Q: What is the target?

A: Human nucleoredoxin-like protein 2 (NXNL2). The site combines helices with neighbouring loops, and the binder is a nanobody.

Q: The target sequence is: MVDILGERHLVTCKGATVEAEAALQNKVVALYFAAARCAPSRDFTPLLCDFYTALVAEARRPAPFEVVFVSADGSSQEMLDFMRELHGAWLALPFHDPYRHELRKRYNVTAIPKLVIVKQNGEVITNKGRKQIRERGLACFQDWVEAADIFQNFSV

The starting nanobody is: QLQLVESGGGLVQPGGSLRLSCEASGFTFSDYAMGWYRQAPGKQRELVAFITSGGSTNYADSVKGRFTISRDNAKNTVYLQMNSLRPEDTAIYYCAAGEYTIEWDSGSYEYTYDYWGKGTPVTVSS

Predicted complex (target, then binder):
Amino acid sequence: MVDILGERHLVTCKGATVEAEAALQNKVVALYFAAARCAPSRDFTPLLCDFYTALVAEARRPAPFEVVFVSADGSSQEMLDFMRELHGAWLALPFHDPYRHELRKRYNVTAIPKLVIVKQNGEVITNKGRKQIRERGLACFQDWVEAADIFQNFSV
Amino acid sequence: QLQLVESGGGLVQPGGSLRLSCEASGFTFSDYAMGWYRQAPGKQRELVAFITSGGSTNYADSVKGRFTISRDNAKNTVYLQMNSLRPEDTAIYYCAAGEYTIEWDSGSYEYTYDYWGKGTPVTVSS
């Protein structure tokens, strides 16, 4: 379990609620800070979606990887529309969960989009996930999973 | 390895035109903002124009209406069309590729350029 999310609930783009502990245990977690009205967020999100889909949704053995969207949107409707339009089949903090703001402070996120890769205990593997995906593609995940001490078979 | 290579510079008369090209090798332009900067002798390097991965453009006031930036992502190439050239446009022109973000509190664009070309000289002289 990622300690920073504790007993919280996460949501899918379809509005289904999941327990954070069950959804995130034994996985590399990417905290994705972004907003629908942010042009660079909209430009990056499809690249992240391709990355996630290749590792998780279309893989023969899915990688131990999950994305948690931390919205900087101004309304729940903007957040959900953004997720439905551009996001992959990953998870988000609920719009009304004030912990969105605590995560921003904890990881010192001053500009978006930002992709912070964390271990189960919330320790940062890299705060340059966007750059690494952009420049190295799927190859960067091998470094992340090794740093997280997760030894699980998956297809890349 | 990622490289940016500029071309199209040269000597041109005042009022003339040039088209600069910058081709990337070793990567695709996905999620990059591309920019043109220039540096005249004895002066600081200054922004001329940039274009986001989504196609939005921005220009220095000194070149608005005369210069046009464009990109062809299929060719990994960014262009700078320079019209109505003036002697003060004389400089070495550099291509840059970088990350762009929006600052949370201000809503302002922020740019960090990771890669620079070697530059292509442009001289505007009668």

How should I read the results?

A: Every structure and change in binding is predicted rather than measured. Numbering runs sequentially along each chain, not by an antibody scheme. Residues are the binder's unless marked as the target's. Each trial modifies the parent, the best design so far.

Q: The first trial combines Ser53Arg and Tyr111Val. Ser53 in CDR2 hydrogen-bonds to target Asp43; Tyr111 in CDR3 makes no lasting contact. Any binding penalty?

A: Yes, a predicted penalty, so the parent stays. Arg53 bonds to the backbone of target Asp43, but Gly54 and Tyr100 lose backbone hydrogen bonds to the target. Arginine may unsettle the nearby loops.

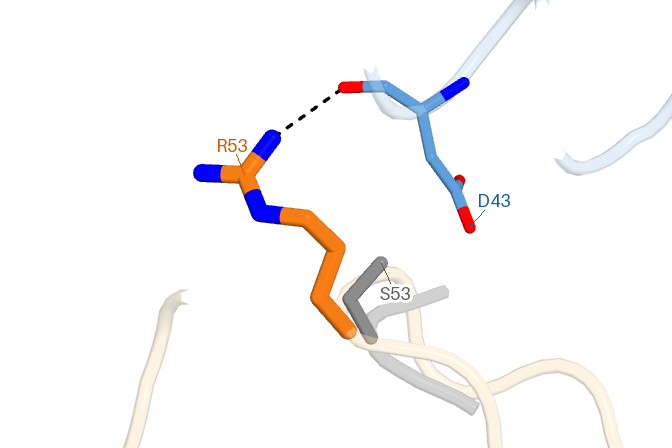
Ser53Arg beside target Asp43, with the old side chain gray, the new orange and the target blue. Each close-up shows one of several predicted models, with close polar atoms joined by dashes; the text goes by what most predictions agree on, which may be fewer bonds.

Q: Ser30 in CDR1 grazes target Leu47 and Arg134; Ile102 in CDR3 rests against target Cys38 and Pro40. How do Ser30Tyr and Ile102Met affect the bound state?

A: It is predicted to be stabilised, and both carry forward. Tyr30 meets target Leu47, Met102 lies against target Cys38 and Ile112, and Tyr109 reaches target Ala39. Added hydrophobic contact probably helps.

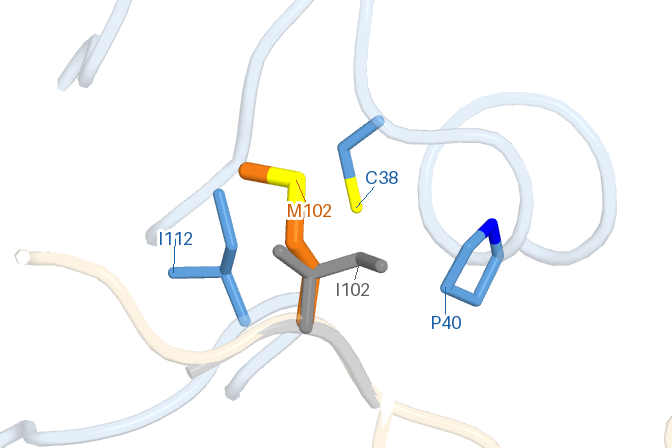
Ile102Met with target Cys38, Pro40 and Ile112.

Q: Tyr32 contacts target Arg134 and hydrogen-bonds to target Glu135; Thr101 touches target Ile112. Could Tyr32Gln with Thr101Tyr cost some grip?

A: Yes, the modelled grip loosens greatly. Gln32 keeps only target Arg134, Tyr101 shifts to target Ala111, and Gly54 loses its hydrogen bond. Losing the ring against target Glu135 may contribute.

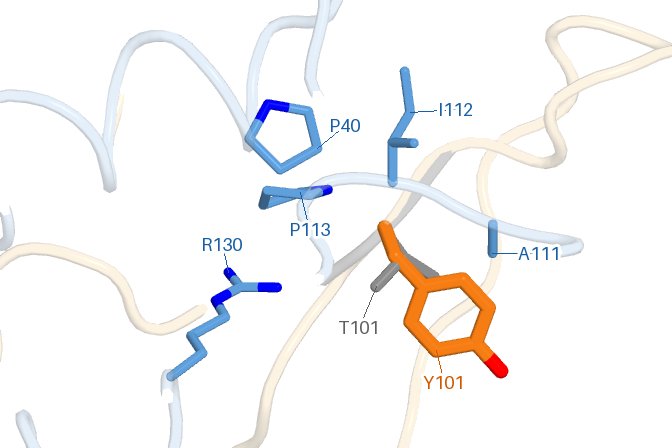
Thr101Tyr with target Ala111, Ile112 and Pro113.

Q: Glu103 skims target Thr110 and Ala111. Do Tyr32Trp, Thr101Tyr and Glu103Met improve binding, or are they a liability?

A: Neither; they are predicted to be about neutral, and the parent stays. Trp32 covers target Arg134 and Glu135, Tyr101 meets target Ala111, and Met103 remains peripheral. Asp105 loses its salt bridge to target Arg104. The contrast with the previous trial suggests position 32 prefers a ring, though Met103 also differs.

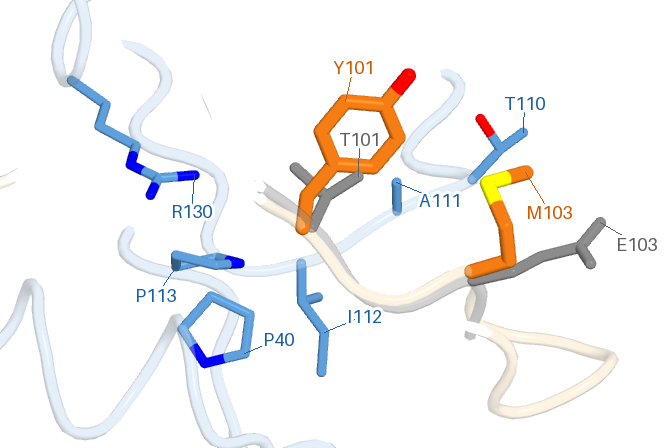
Thr101Tyr and Glu103Met with target Thr110, Ala111 and Ile112.

Q: Tyr30 touches target Leu47, and Met102 target Cys38 and Ile112. Any penalty from the reversions Tyr30Ser and Met102Ile, plus Glu103Gln and Tyr111Val?

A: None; it's a slight predicted bonus, giving a new parent. Ser30 and Ile102 resume their original contacts, Gln103 only brushes the target, and Val111 stays clear. The contacts don't explain the gain.

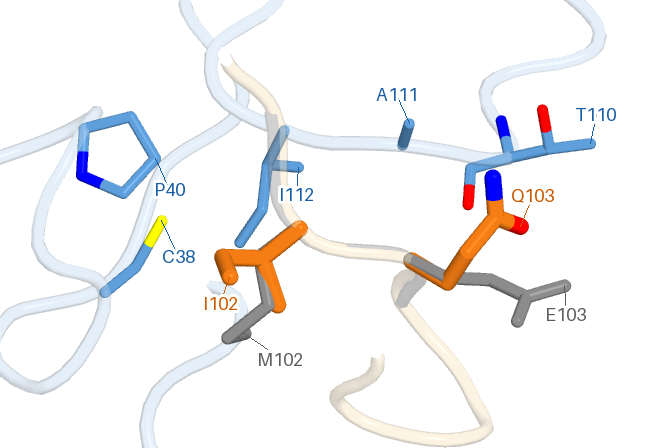
Met102Ile and Glu103Gln with target Cys38, Pro40, Thr110 and Ala111.

Q: Gln103 brushes target Thr110 and Ala111, while Glu110 has no stable partner. How would you characterise the impact of Gln103Glu and Glu110Tyr?

A: The modelled bound state is destabilised. Contacts are unchanged and offer no explanation.

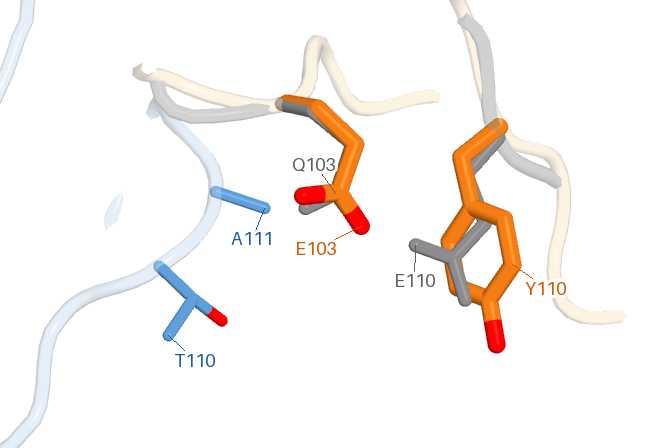
Gln103Glu and Glu110Tyr with target Thr110 and Ala111.

Q: Thr28 has no regular contact. Could Thr28Asp with Gln103Glu weaken the hold?

A: Yes, the predicted hold loosens sharply, although Asp28 grazes target Arg134 and Ser53 gains a hydrogen bond. Both replacements add negative charge without forming a salt bridge, which may be costly.

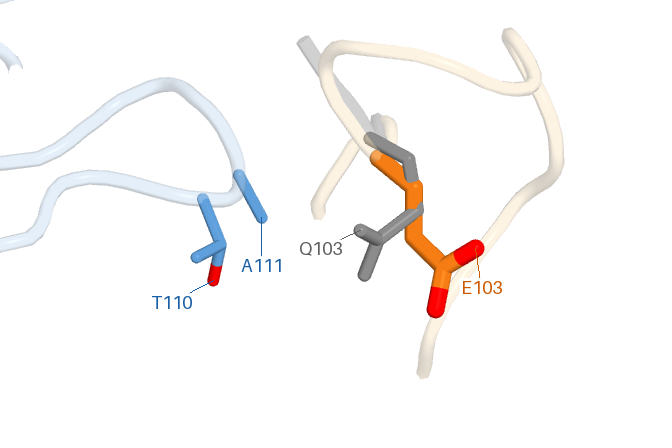
Gln103Glu with target Thr110 and Ala111.

Q: Ser30 skims target Leu47 and Arg134; Thr112 lacks a steady partner. Are Ser30Arg and Thr112Glu an improvement or a liability?

A: A large predicted liability. Glu112 forms a salt bridge with target Lys128, but Arg30 finds no partner, and Asp31 loses its bridges to target Arg130 and Arg134 and its contact with target Phe44. Those losses probably outweigh the gain.

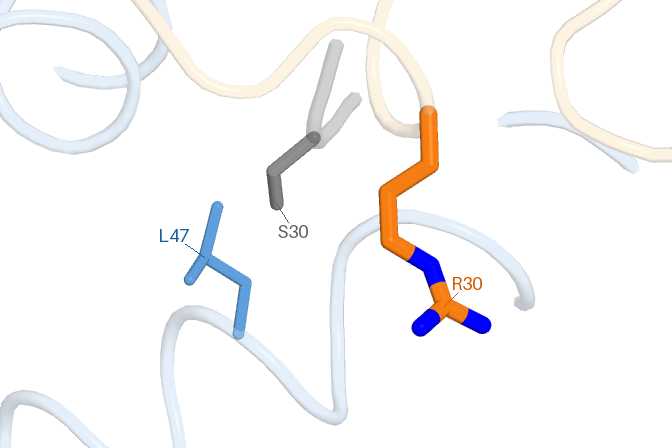
Ser30Arg with target Leu47.

Q: Ser108 makes no lasting contact. Any penalty from Ser108Lys with Gln103Glu?

A: Yes, a large computed penalty. Neither gains a contact. Glu99 and Tyr100 add hydrogen bonds, but Asp31 loses the same interactions again, suggesting that it is an anchor.

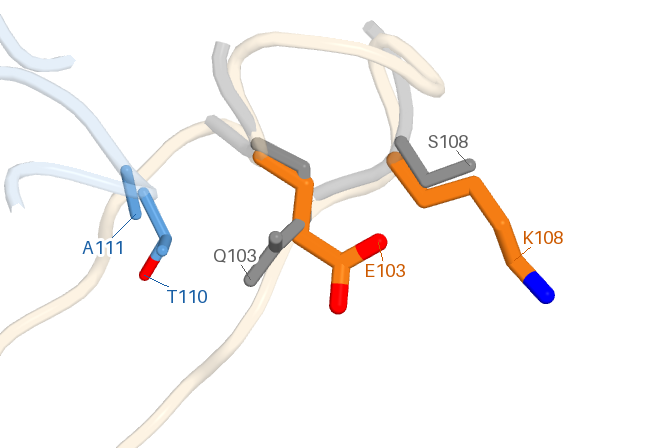
Gln103Glu and Ser108Lys with target Thr110 and Ala111.

Q: Ser30 still just grazes the target, and Ser56 in CDR2 has no firm contact. What do Ser30Arg and Ser56Arg do to the bound state?

A: It is slightly stabilised in the prediction, and both are kept. Arg56 finds no partner, but Arg30 now lies along target Leu47 and forms a salt bridge with target Asp50. A long chain with a charged tip plausibly suits that pair.

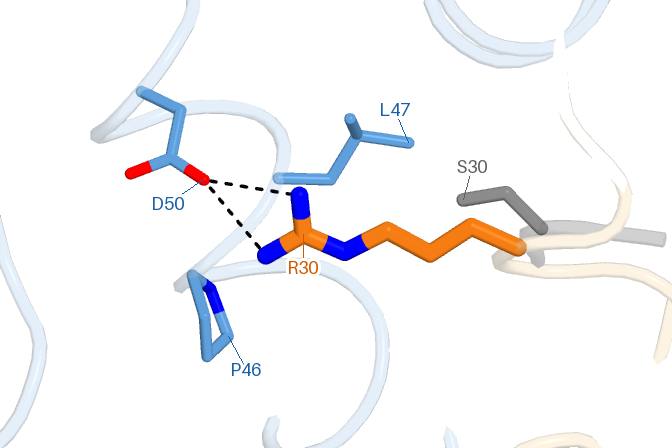
Ser30Arg with target Pro46, Leu47 and Asp50.

Q: Given those contacts, could Arg30Ser, Arg56Ser and Gln103Ile cost some grip?

A: Yes, the predicted grip loosens. Ile103 adds no contact, and Ser30 lacks the bridge to target Asp50, a likely contributor.

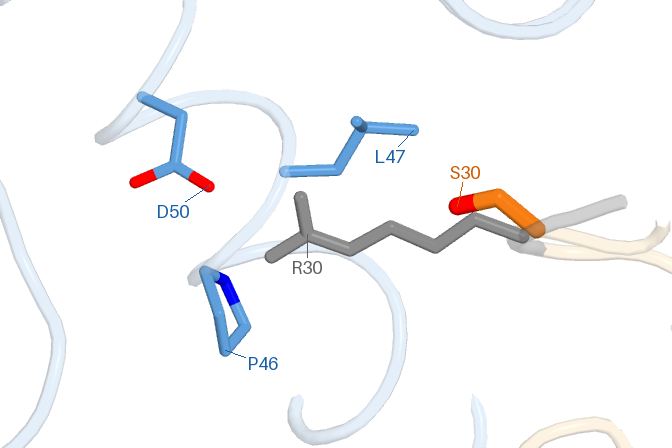
Arg30Ser with target Pro46, Leu47 and Asp50.

Q: At the same positions, do Arg30Ser, Arg56Tyr and Gln103Glu help or hinder binding?

A: They are predicted to hinder it greatly. Ser30 and Tyr56 have no steady partners, and Asp31 leaves target Phe44. The lost bridge and a more negative binder may both matter.

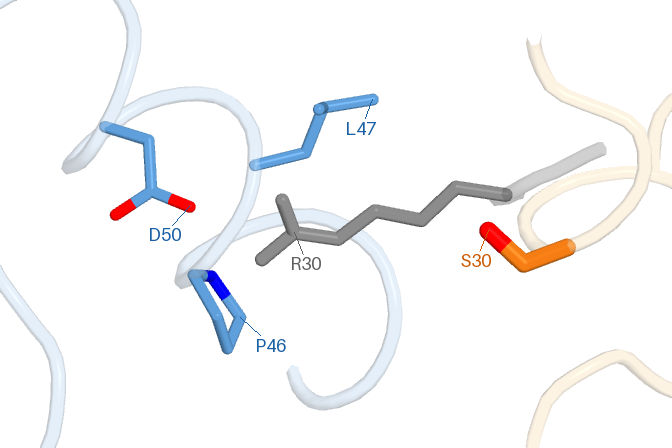
Arg30Ser beside target Pro46, Leu47 and Asp50.

Q: In this parent, Ser53 only brushes target Asp43, and Ile102 contacts target Cys38 and Pro40. Any penalty from Ser53Tyr and Ile102Met?

A: None; it's a predicted bonus, and both join the parent. Tyr53 rests against target Asp43. Met102 keeps the backbone hydrogen bond with target Ile112 and also nestles against it, while Tyr109 gains target Ala39 and Pro40. Flexible methionine may let CDR3 settle, though its share isn't isolated.

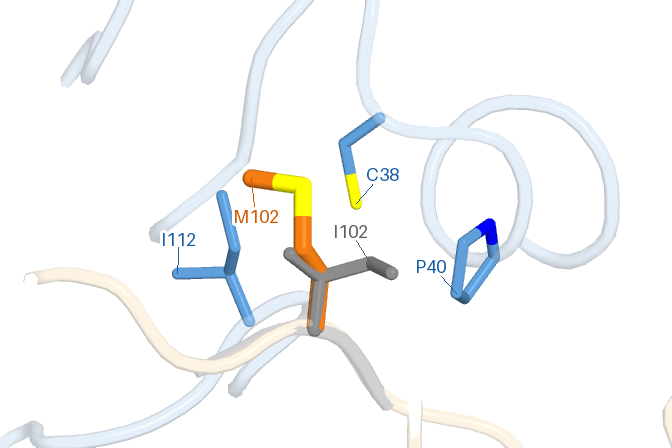
Ile102Met with target Cys38, Pro40 and Ile112.

Q: Arg30 bridges to target Asp50, Gln103 is peripheral, and Tyr113 has no stable contact. How do Arg30Ser, Gln103Val and Tyr113Phe affect the complex?

A: It is predicted to be destabilised. Val103 and Phe113 add no contacts. The bridge to target Asp50 disappears, as does Glu99's to target Arg130, which could explain the decline.

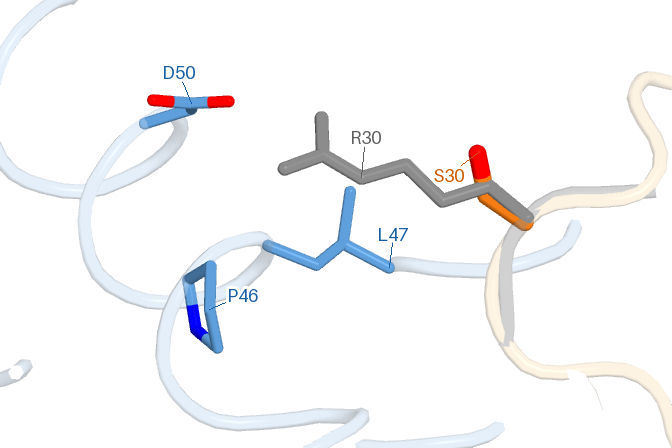
Arg30Ser near target Pro46, Leu47 and Asp50.

Q: Thr28 still lacks a partner. Could Thr28Asn, Gln103Val and Tyr113Phe loosen the grip?

A: Yes, the computed grip loosens slightly. The new residues gain nothing, and Tyr100 loses target Ala39. With Arg30 retained, the milder decline fits a useful role for it.

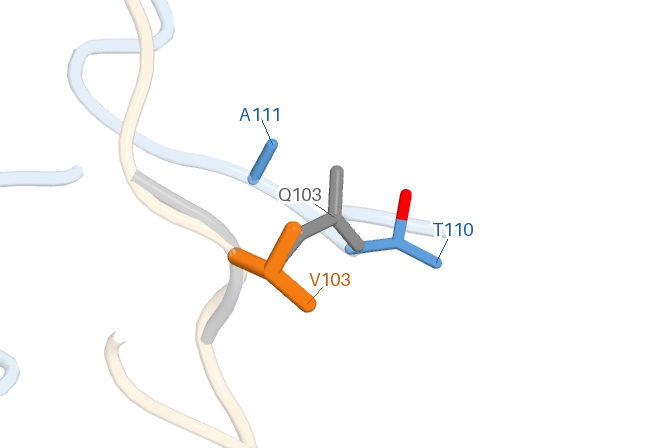
Gln103Val with target Thr110 and Ala111.

Q: Arg30 engages target Leu47 and Asp50, while Gln103 remains at the edge. Are Arg30Ser and Gln103Glu an improvement or a liability?

A: A predicted liability. Ser30 still contacts target Leu47, so the missing bridge or the added acid may be responsible.

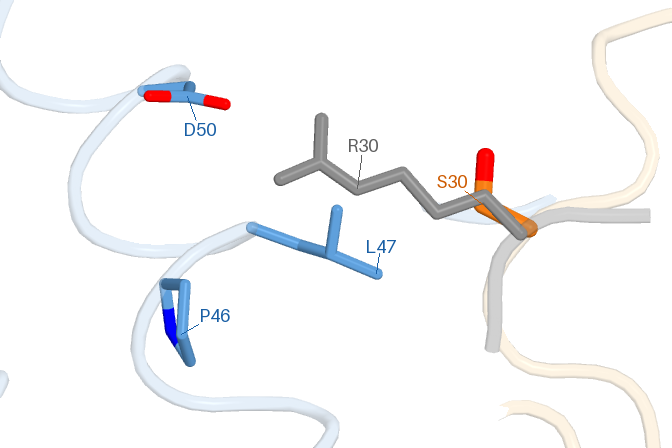
Arg30Ser with target Pro46, Leu47 and Asp50.

Q: Neither Phe27 in CDR1 nor Tyr113 consistently touches the target. Any penalty from Phe27Tyr and Tyr113Phe?

A: None; it's a slight predicted bonus, and both carry forward. Tyr27 lies against target Glu135, Arg136 and Gly137, and Met102 gains target Pro40, although Tyr32 loses its hydrogen bond. Phe113 stays clear. Tyrosine's hydroxyl may suit this polar edge of the site.

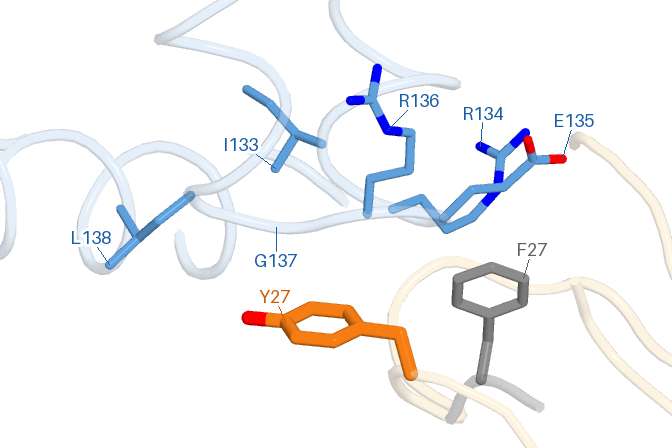
Phe27Tyr with target Glu135, Arg136 and Gly137.

Q: Besides contacting target Leu47 and Asp50, Arg30 here hydrogen-bonds to the backbone of target Pro46. How would you characterise Arg30Ile alone?

A: The modelled bound state is destabilised. Ile30 keeps target Leu47 but loses both polar interactions, and Tyr27 loses target Arg136 and Gly137. Hydrophobic contact apparently cannot substitute for arginine's charged tip.

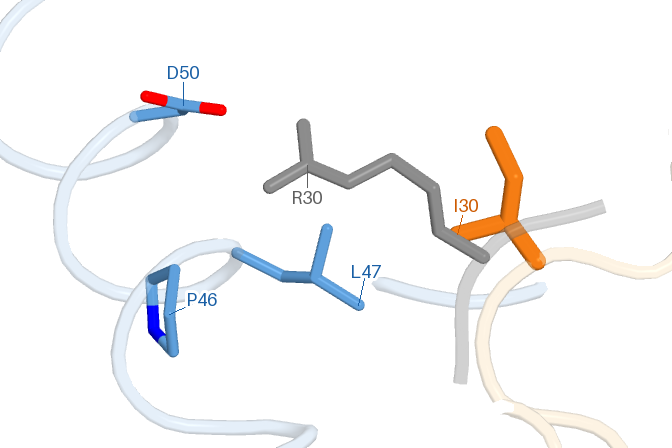
Arg30Ile with target Pro46, Leu47 and Asp50.

Q: Which design is best overall?

A: The one carrying Phe27Tyr, Ser30Arg, Ser53Tyr, Ser56Arg, Ile102Met, Glu103Gln, Tyr111Val and Tyr113Phe. It is predicted to bind far better than the start, with a confidently modelled interface.

Its sequence is: QLQLVESGGGLVQPGGSLRLSCEASGYTFRDYAMGWYRQAPGKQRELVAFITYGGRTNYADSVKGRFTISRDNAKNTVYLQMNSLRPEDTAIYYCAAGEYTMQWDSGSYEVTFDYWGKGTPVTVSS

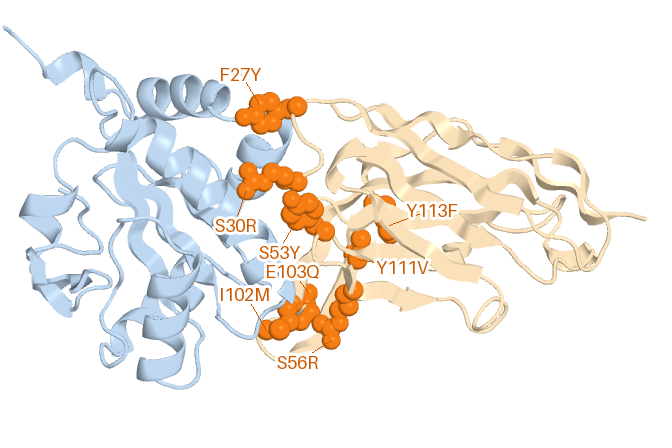
The final complex, with the target pale blue, the binder pale orange and side chains that differ from the start as orange spheres.

Q: What does this target want from a binder?

A: The predictions favor a hydrophobic CDR3 centre. Trp104 contacts target Phe33, Ala72, Arg104, Val109 and Ile112; Met102 meets target Cys38, Pro40 and Ile112; and both make backbone hydrogen bonds to the target. Tyr100 and Tyr109 cover target Ala39 and Pro40. Acids face the target's arginines: Asp31 and Glu99 pair with target Arg130 and Arg134, and Asp105 with target Arg104. Of these binder positions, only 102 is varied, so the others' importance is inferred from contacts.

Around that centre, the predictions favor Arg30 reaching target Asp50, the only choice tested alone, along with aromatic rings at 27, 32 and 53 and glutamine at 103. They disfavor changes that dislodge Asp31, even in exchange for a new salt bridge. They also argue against restoring glutamate at 103: every trial that does so fares worse, though always alongside other replacements.